# Reading a nanobody interface, mutation by mutation

The target is a bacterial rubredoxin-like domain-containing protein: MKALNLIGYGLYVITCNDGKKDNACIVNTVCQQTGKPRLVSVTINKANYTHDVVLETGKLNVNFLSEEAPFRVFKDFGFRSGRDVNKFEGKAVVRSKNGLVVLPLYINAYLSLEVKQSLDLGTHTVFLCEVTADQVFSSVPSMTYAYYHEYVKPGAPKAIPVSAAISGEAPKAASEPAAAEGKPESGAAASSAPAKKKGYVCTICGYVYEGDSLPADFVCPLCKHGAEDFVPIV

The starting binder is a nanobody (VHH): QVQLVESGGGLVQAGGSLRLSCAASGISVEDANMAWYRQDPGKQRALVARILSNGVPAYDDSVKGRFTISRDNAKNTVHLQMNSLKPEDTAVYYCNAFDAKKKKDYWGQGTQVTVSS

Modelled complex:
Amino acid sequence: MKALNLIGYGLYVITCNDGKKDNACIVNTVCQQTGKPRLVSVTINKANYTHDVVLETGKLNVNFLSEEAPFRVFKDFGFRSGRDVNKFEGKAVVRSKNGLVVLPLYINAYLSLEVKQSLDLGTHTVFLCEVTADQVFSSVPSMTYAYYHEYVKPGAPKAIPVSAAISGEAPKAASEPAAAEGKPESGAAASSAPAKKKGYVCTICGYVYEGDSLPADFVCPLCKHGAEDFVPIV
Amino acid sequence: QVQLVESGGGLVQAGGSLRLSCAASGISVEDANMAWYRQDPGKQRALVARILSNGVPAYDDSVKGRFTISRDNAKNTVHLQMNSLKPEDTAVYYCNAFDAKKKKDYWGQGTQVTVSS
């Protein structure tokens, strides 16, 4: 286990709008930098369309995923390219004052951010942002990267504890596994190839890299495993 | 003290309807984020529907188009209209209120919904 894998992360949905449609991606790289002014950094992979939109518009929302979030949320916002699809088509949307989407389910809070500076890191951009609005929606604990790996991802080693459901605290997110998660044999599923899009999927956490070729030095933004743990989506 | 009391559960045949009610006291449903959750045995409660204090509803995909959350500010109640019920909707349903000022959730005792095939 590498020391870098011990860095603690949350999990967040970044929402933005390119002037035509809403878009989103999942990141784990949100960090408060200062308290006065309230500065928050967000690092976004250049391969995500959300990166280009945030760079151009200078504004974004950070939606704090809670422990209520089922794996479906990660499929919806992590496995599909925002360039070619409207990830919000057919969904009711709530908007913050800056006009950007606030997810109405599976978050405990949001921040609205205005980009003040950006730092190009080659594969990623760090956006240094000022907080322009914030709201807390529930006391459900924030989704951490550790919680996602332990309870939420396909093949997670633990079921969500029953005692947490009984405690009188806000319920944890539904952990219903997707029905496809238990499909071991290939024979009957000729039309059922679940990942038909180009790209690569992390075998550790289920993150989808949406590019045509995986860089040899690529590191998964969710689990920090290298390119050797990715397989082509067929 | 805050209390939430659910009612309206029961036994219904598949394709039928039920209307759940949540009577609140000690908290204003207008000022809170109100939600309905369901619980299957041995599992965490799962979010079914939420209505934010600004009146905007949201639904889990499994119930969208079939369930409607609403609130009646005059009676300080929240409702869940459950249409086109399926056997898989069978669960205990809980009302939830989140008070953003106190950053605290409150829960009802639950009401059983059973949908027979």

Residues are numbered sequentially along each chain, without an antibody numbering scheme. All structures and binding outcomes here are computed, and none is measured.

The binder's CDR1 and CDR3 meet the target's V136–S139 stretch, while CDR2 lies against the target's P104, L105 and F137. The framework also takes part: Y37 hydrogen-bonds to target E68, and D60 and D61 form salt bridges with target R72. Each variant is built on the best design so far, called the current lead. Mutations always refer to the binder.

## R50Y and Y59V

In CDR2, R50 hydrogen-bonds to the backbone of target P104, and Y59 grazes target L105. Is the R50Y/Y59V variant predicted to weaken or strengthen association with the target?

It is predicted to weaken it, and the starting design remains the lead. No reliable pose emerges. Tyrosine may be unable to reproduce arginine's backbone bond, though the two mutations cannot be judged separately here.

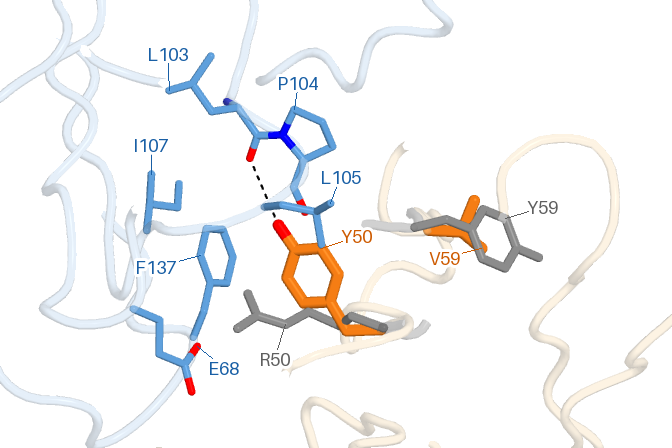
R50Y and Y59V near target P104, L105 and F137, with old side chains in gray, new ones in orange and target residues in blue. In every panel, a dashed line is a polar contact in that particular model; a bond that most other predictions lack is treated as absent in the text.

## V56G and D105S

V56 in CDR2 brushes target V94, while D105 in CDR3 hydrogen-bonds to target S139, including its backbone. Is the V56G/D105S variant a stronger or weaker predicted binder than the current lead?

Stronger, and both mutations are carried forward. G56 makes no lasting contact, S105 retains a hydrogen bond to S139, and binder R50 gains one to the backbone of target I107. A small, neutral hydroxyl may be cheaper to bury than a charge, but either mutation could be responsible.

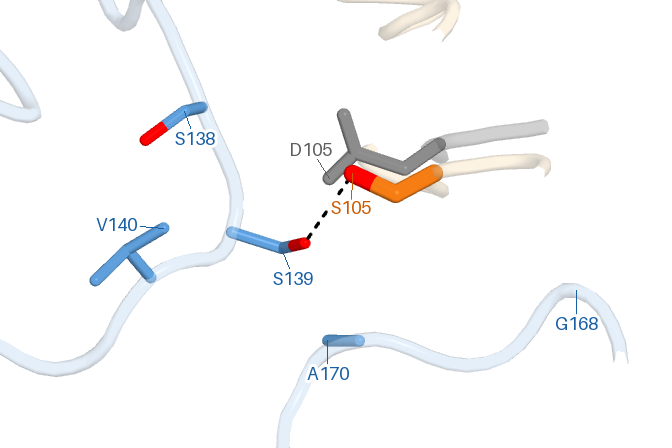
D105S beside target S138, S139 and V140.

## F98V and S105D

F98 in CDR3 rests along target V136, F137, S138 and S139, and S105 bonds to S139. Do F98V and S105D leave predicted binding intact?

No, they impair it. V98 reaches only F137 and S138. D105 recovers the S139 backbone bond and binder N33 settles against F137, but R50 loses its bond to target I107. Valine probably covers too little surface, and the returning aspartate may share the blame.

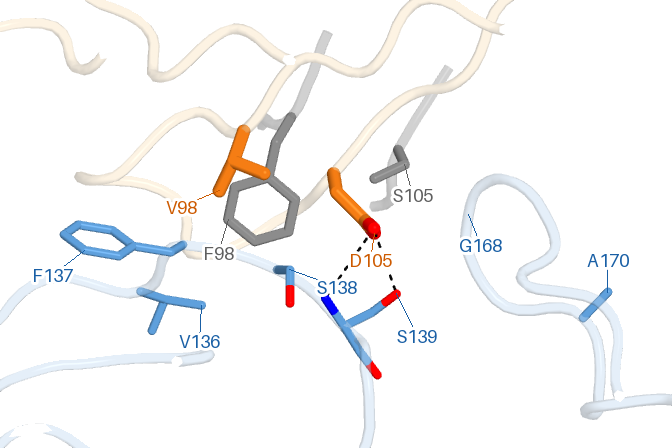
F98V and S105D along target V136–S139.

## A100K

A100 in CDR3 has only glancing contact with target V136. Is it correct to say that the A100K variant is predicted to outperform the current lead?

No, performance is on par, and the lead is unchanged. K100 merely skims target Q135, suggesting room for a long side chain but little for it to grip.

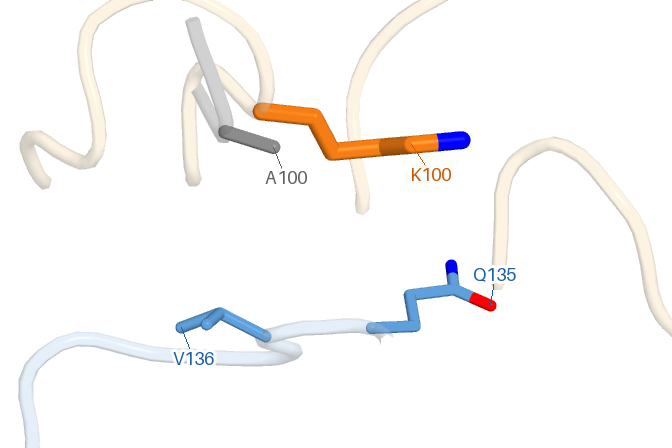
A100K near target Q135 and V136.

## R50L and F98Y

R50 bonds to the backbone of target P104 and I107 and leans on L105, while F98 covers target V136–S139. Would R50L and F98Y make this binder worse or better in the prediction?

Far worse, with no dependable pose. Leucine's side chain cannot donate hydrogen bonds, and tyrosine adds a hydroxyl to a closely packed ring. Either could disrupt the fit.

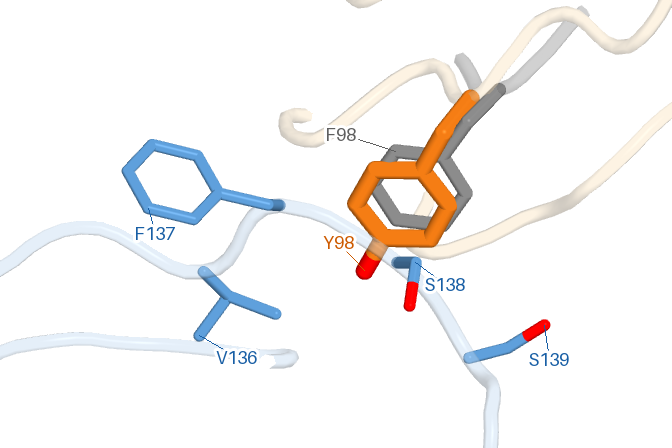
F98Y against target V136–S139.

## S105R

S105 hydrogen-bonds to target S139. Is the S105R variant expected to weaken or strengthen association?

It is expected to weaken it greatly, and the complex cannot be placed with confidence. Serine and aspartate both reach S139 with short side chains, so arginine is probably too bulky here, despite acidic target residues nearby.

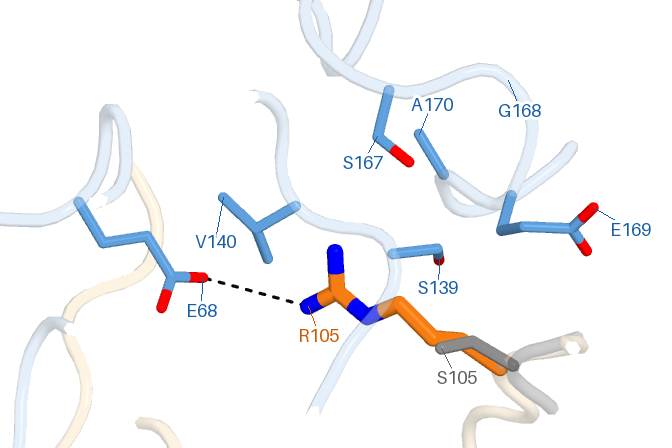
S105R near target E68, S139 and E169.

## F98M and Y106W

F98 lies along target V136–S139, whereas the binder's Y106, also in CDR3, has no persistent target contact. Is the F98M/Y106W variant a stronger or weaker predicted binder than the current lead?

Much weaker, and no trustworthy pose is found. Flexible methionine may be a poor substitute for a flat ring, although tryptophan could also disturb the loop.

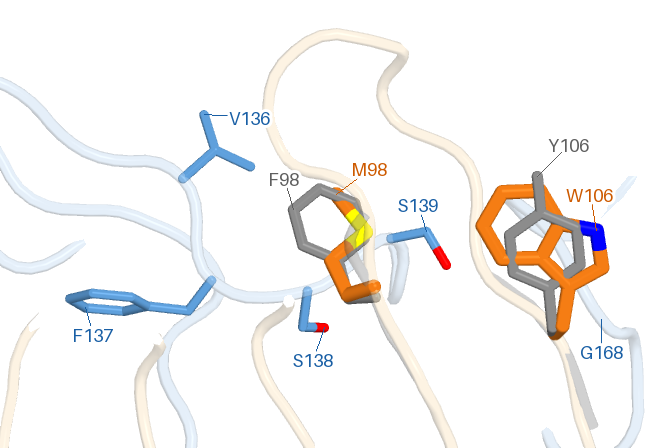
F98M and Y106W near target V136–S139 and G168.

## N54F

N54 in CDR2 just reaches target Q135. Does N54F leave predicted binding intact?

Yes, and it improves it greatly, making this variant the current lead. F54 packs against target V94, Q135 and F137. The ring likely buries a largely hydrophobic patch that the small, polar asparagine leaves uncovered.

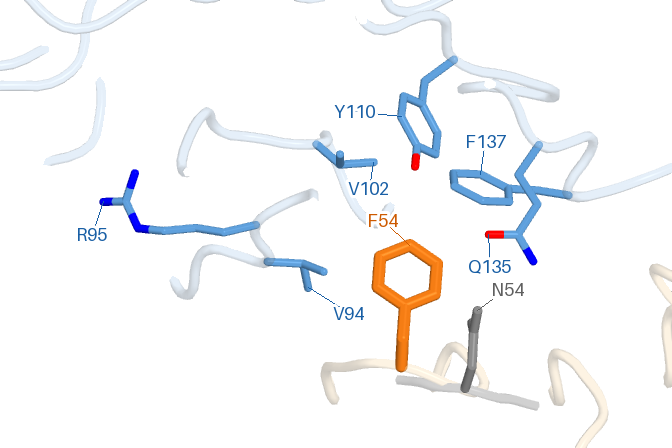
N54F among target V94, Q135 and F137.

## G55P and A58G

In CDR2, G55 brushes target V94, and A58 sits against target P104 and L105. Is it correct to say that the G55P/A58G variant is predicted to outperform the current lead?

No, it underperforms badly, and the pose shifts. P55 packs against target V94, V102 and F137, and binder R50 against L105, but G58 only grazes P104 and L105. Binder F54 leaves Q135 and F137 for target R95 and S96. Proline may displace the ring while glycine removes a supporting methyl group, so new contacts need not mean a better fit.

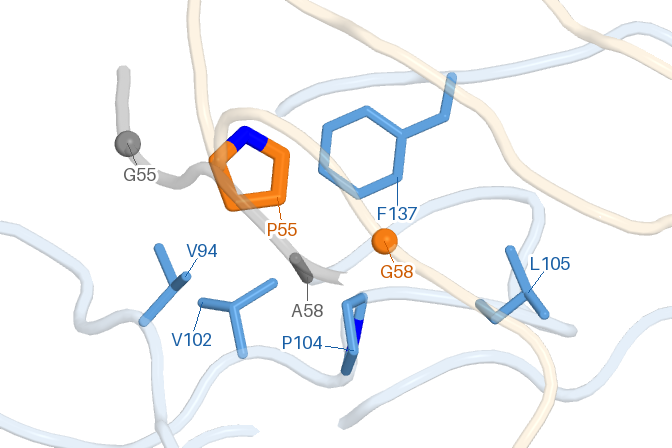
G55P and A58G near target V94, V102, P104, L105 and F137.

## S53G

S53 in CDR2 lightly touches target Q135. Would S53G make this binder worse or better in the prediction?

Worse. G53 has no stable target contact, although binder R50 gains packing with target L105. These small changes hardly explain the result; glycine may loosen the loop that presents F54.

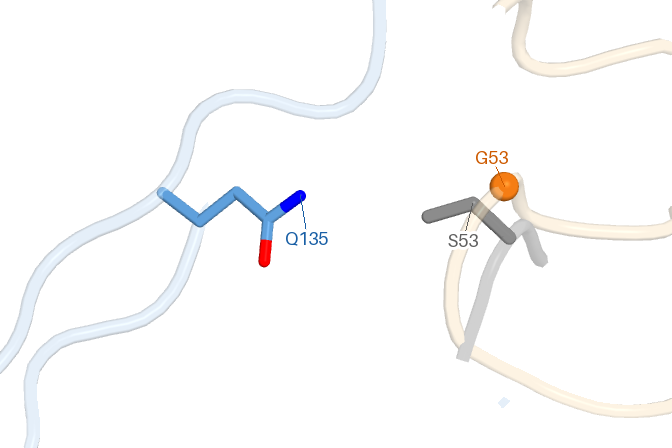
S53G near target Q135.

## N33F

N33 in CDR1 hydrogen-bonds to the backbone of target F137. Is the N33F variant predicted to weaken or strengthen association?

It is predicted to weaken it. F33 packs against target Q135 and F137, but the hydrogen bond disappears and binder F54 loses its packing with Q135. The new ring seems to sacrifice a polar anchor while competing for surface already covered.

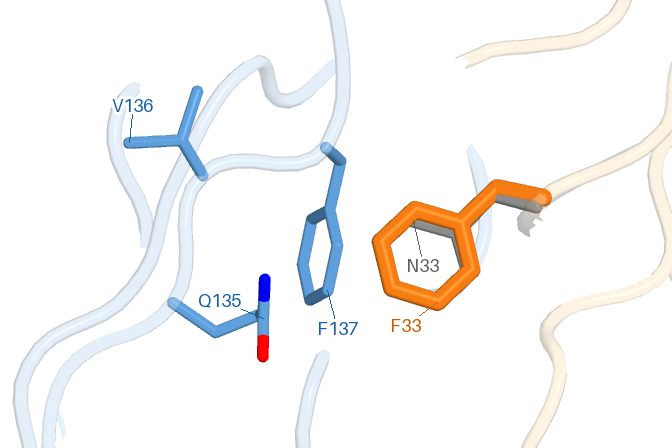
N33F beside target Q135, V136 and F137.

## Y59K

Y59 makes marginal contact with target L105. Is the Y59K variant a stronger or weaker predicted binder than the current lead?

Weaker. K59 still only grazes L105. Binder Q44 and R50 gain packing with target V162 and L105 respectively, but D61 loses its salt bridge to target R72. The added positive charge may upset that pairing.

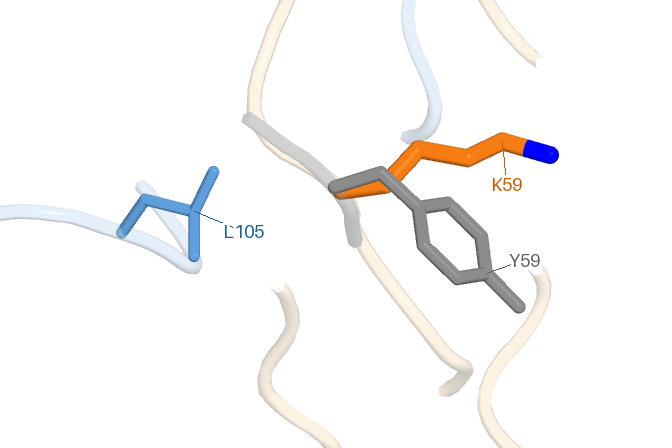
Y59K next to target L105.

## S28A and K103R

S28 in CDR1 has no regular target contact, and K103 in CDR3 skims target V136. Do S28A and K103R leave predicted binding intact?

Yes, essentially untouched, and neither is kept. A28 remains out of contact, R103 packs against V136, and binder W107 meets target G168. These additions are probably too peripheral to matter.

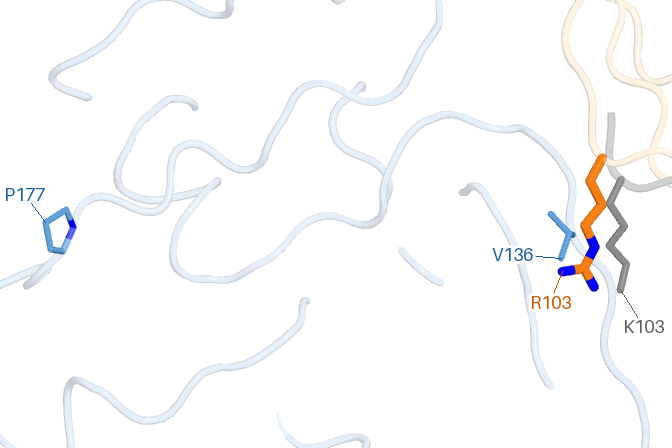
K103R near target V136 and P177.

## G56S and F98L

G56 lies just within reach of target V94, and F98 spans target V136–S139. Is it correct to say that the G56S/F98L variant is predicted to outperform the current lead?

No, it falls far short and yields no convincing pose. Position 56 accommodates valine in the starting design, so suspicion falls more on the loss of the F98 ring, though this pair cannot prove it.

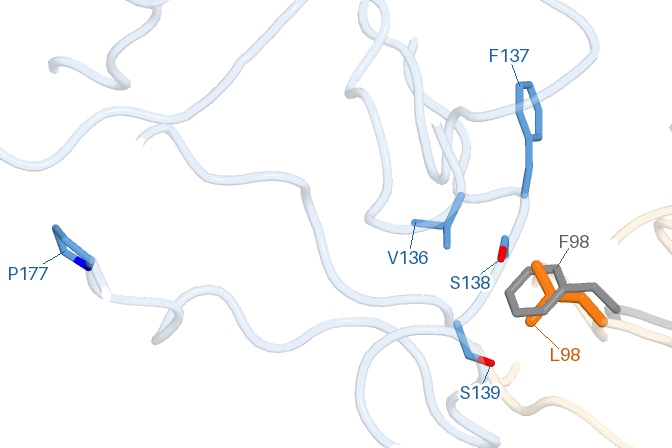
F98L along target V136–S139.

## K104H

K104 in CDR3 makes no sustained contact with the target. Would K104H make this binder worse or better in the prediction?

Neither, and the lead stays. H104 is equally uninvolved, as would be expected of a position outside the working interface.

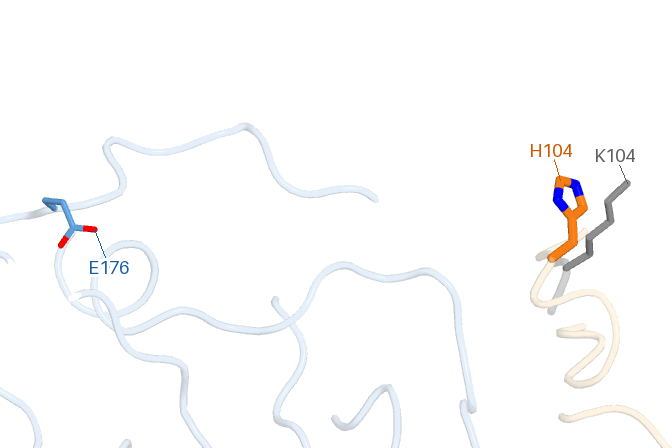
K104H with target E176.

## F54P

F54 nestles against target V94, Q135 and F137. Is the F54P variant expected to weaken or strengthen association?

It is expected to weaken it sharply. P54 keeps only a faint touch on Q135. Like asparagine, proline leaves the patch uncovered, which supports the inference that a large hydrophobic side chain matters here. It may also distort the loop.

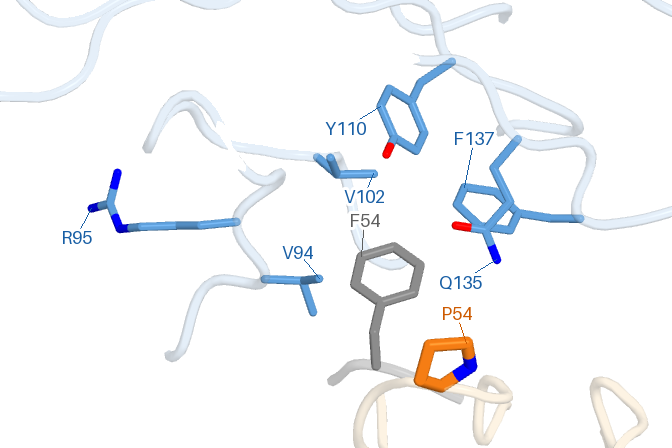
F54P facing target V94, Q135 and F137.

## Y59V and A100K

Y59 brushes target L105, and A100 brushes target Q135 and V136. Is the Y59V/A100K variant a stronger or weaker predicted binder than the current lead?

Stronger, and both mutations are kept. V59 still barely meets L105, while K100 now packs against Q135. Binder R50 gains packing with target L105 and F137, although D61 sits near the like-charged target D76.

A100K alone makes no predicted difference on an earlier lead, and Y59V otherwise appears only with R50Y. The gain could therefore come from valine, from the pair, or from lysine behaving differently once F54 is present.

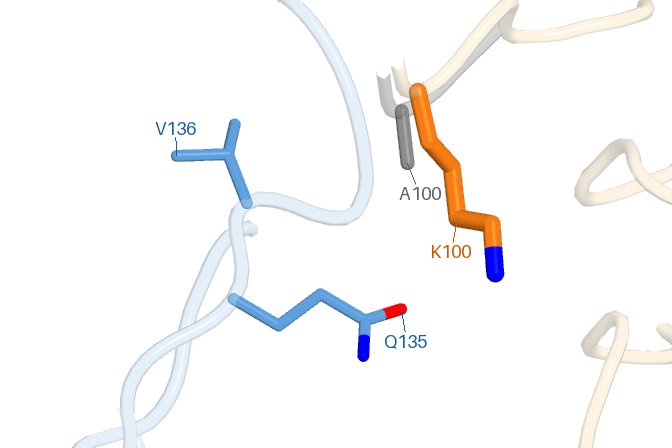
A100K beside target Q135 and V136.

## The resulting design

The best design overall carries N54F, V56G, Y59V, A100K and D105S: QVQLVESGGGLVQAGGSLRLSCAASGISVEDANMAWYRQDPGKQRALVARILSFGGPAVDDSVKGRFTISRDNAKNTVHLQMNSLKPEDTAVYYCNAFDKKKKKSYWGQGTQVTVSS

It is predicted to bind far better than the starting design, with a confidently modelled interface.

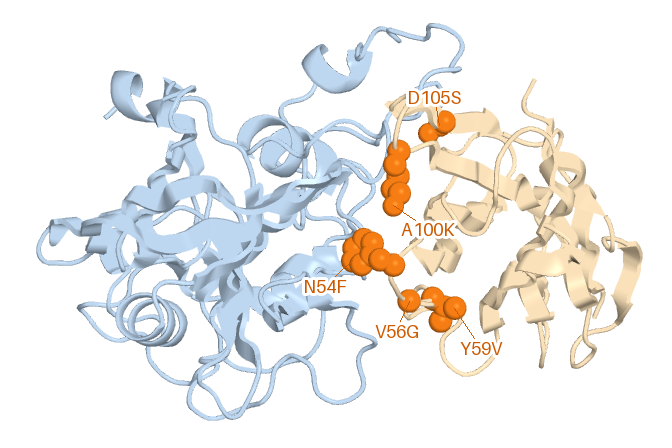
The whole final complex, with the target in pale blue, the binder in pale orange and side chains that differ from the start as orange spheres.

## What this target wants from a binder

The predictions favor aromatic packing around target F137. Binder F54 covers target V94, Q135 and F137, and provides the clearest gain from a single mutation. Binder F98 covers target V136–S139. Every variant replacing it fares worse, although each also carries another mutation.

They also favor polar side chains that meet the target's backbone: N33 for target F137, and R50 for target P104 and I107, though R50 too is only replaced in paired mutations. At binder position 105, a small hydrogen-bonding residue such as serine suits target S139.

In support, binder L47 and A58 pack against the target loop around L105, Y37 bonds to target E68, and D61 pairs with target R72. Binder positions 28, 103 and 104 appear tolerant of the changes tried.

The predictions argue against arginine at binder position 105, phenylalanine at 33 and lysine at 59. They also disfavor CDR2 changes likely to unseat or remove the F54 ring: S53G, F54P and the G55P/A58G pair.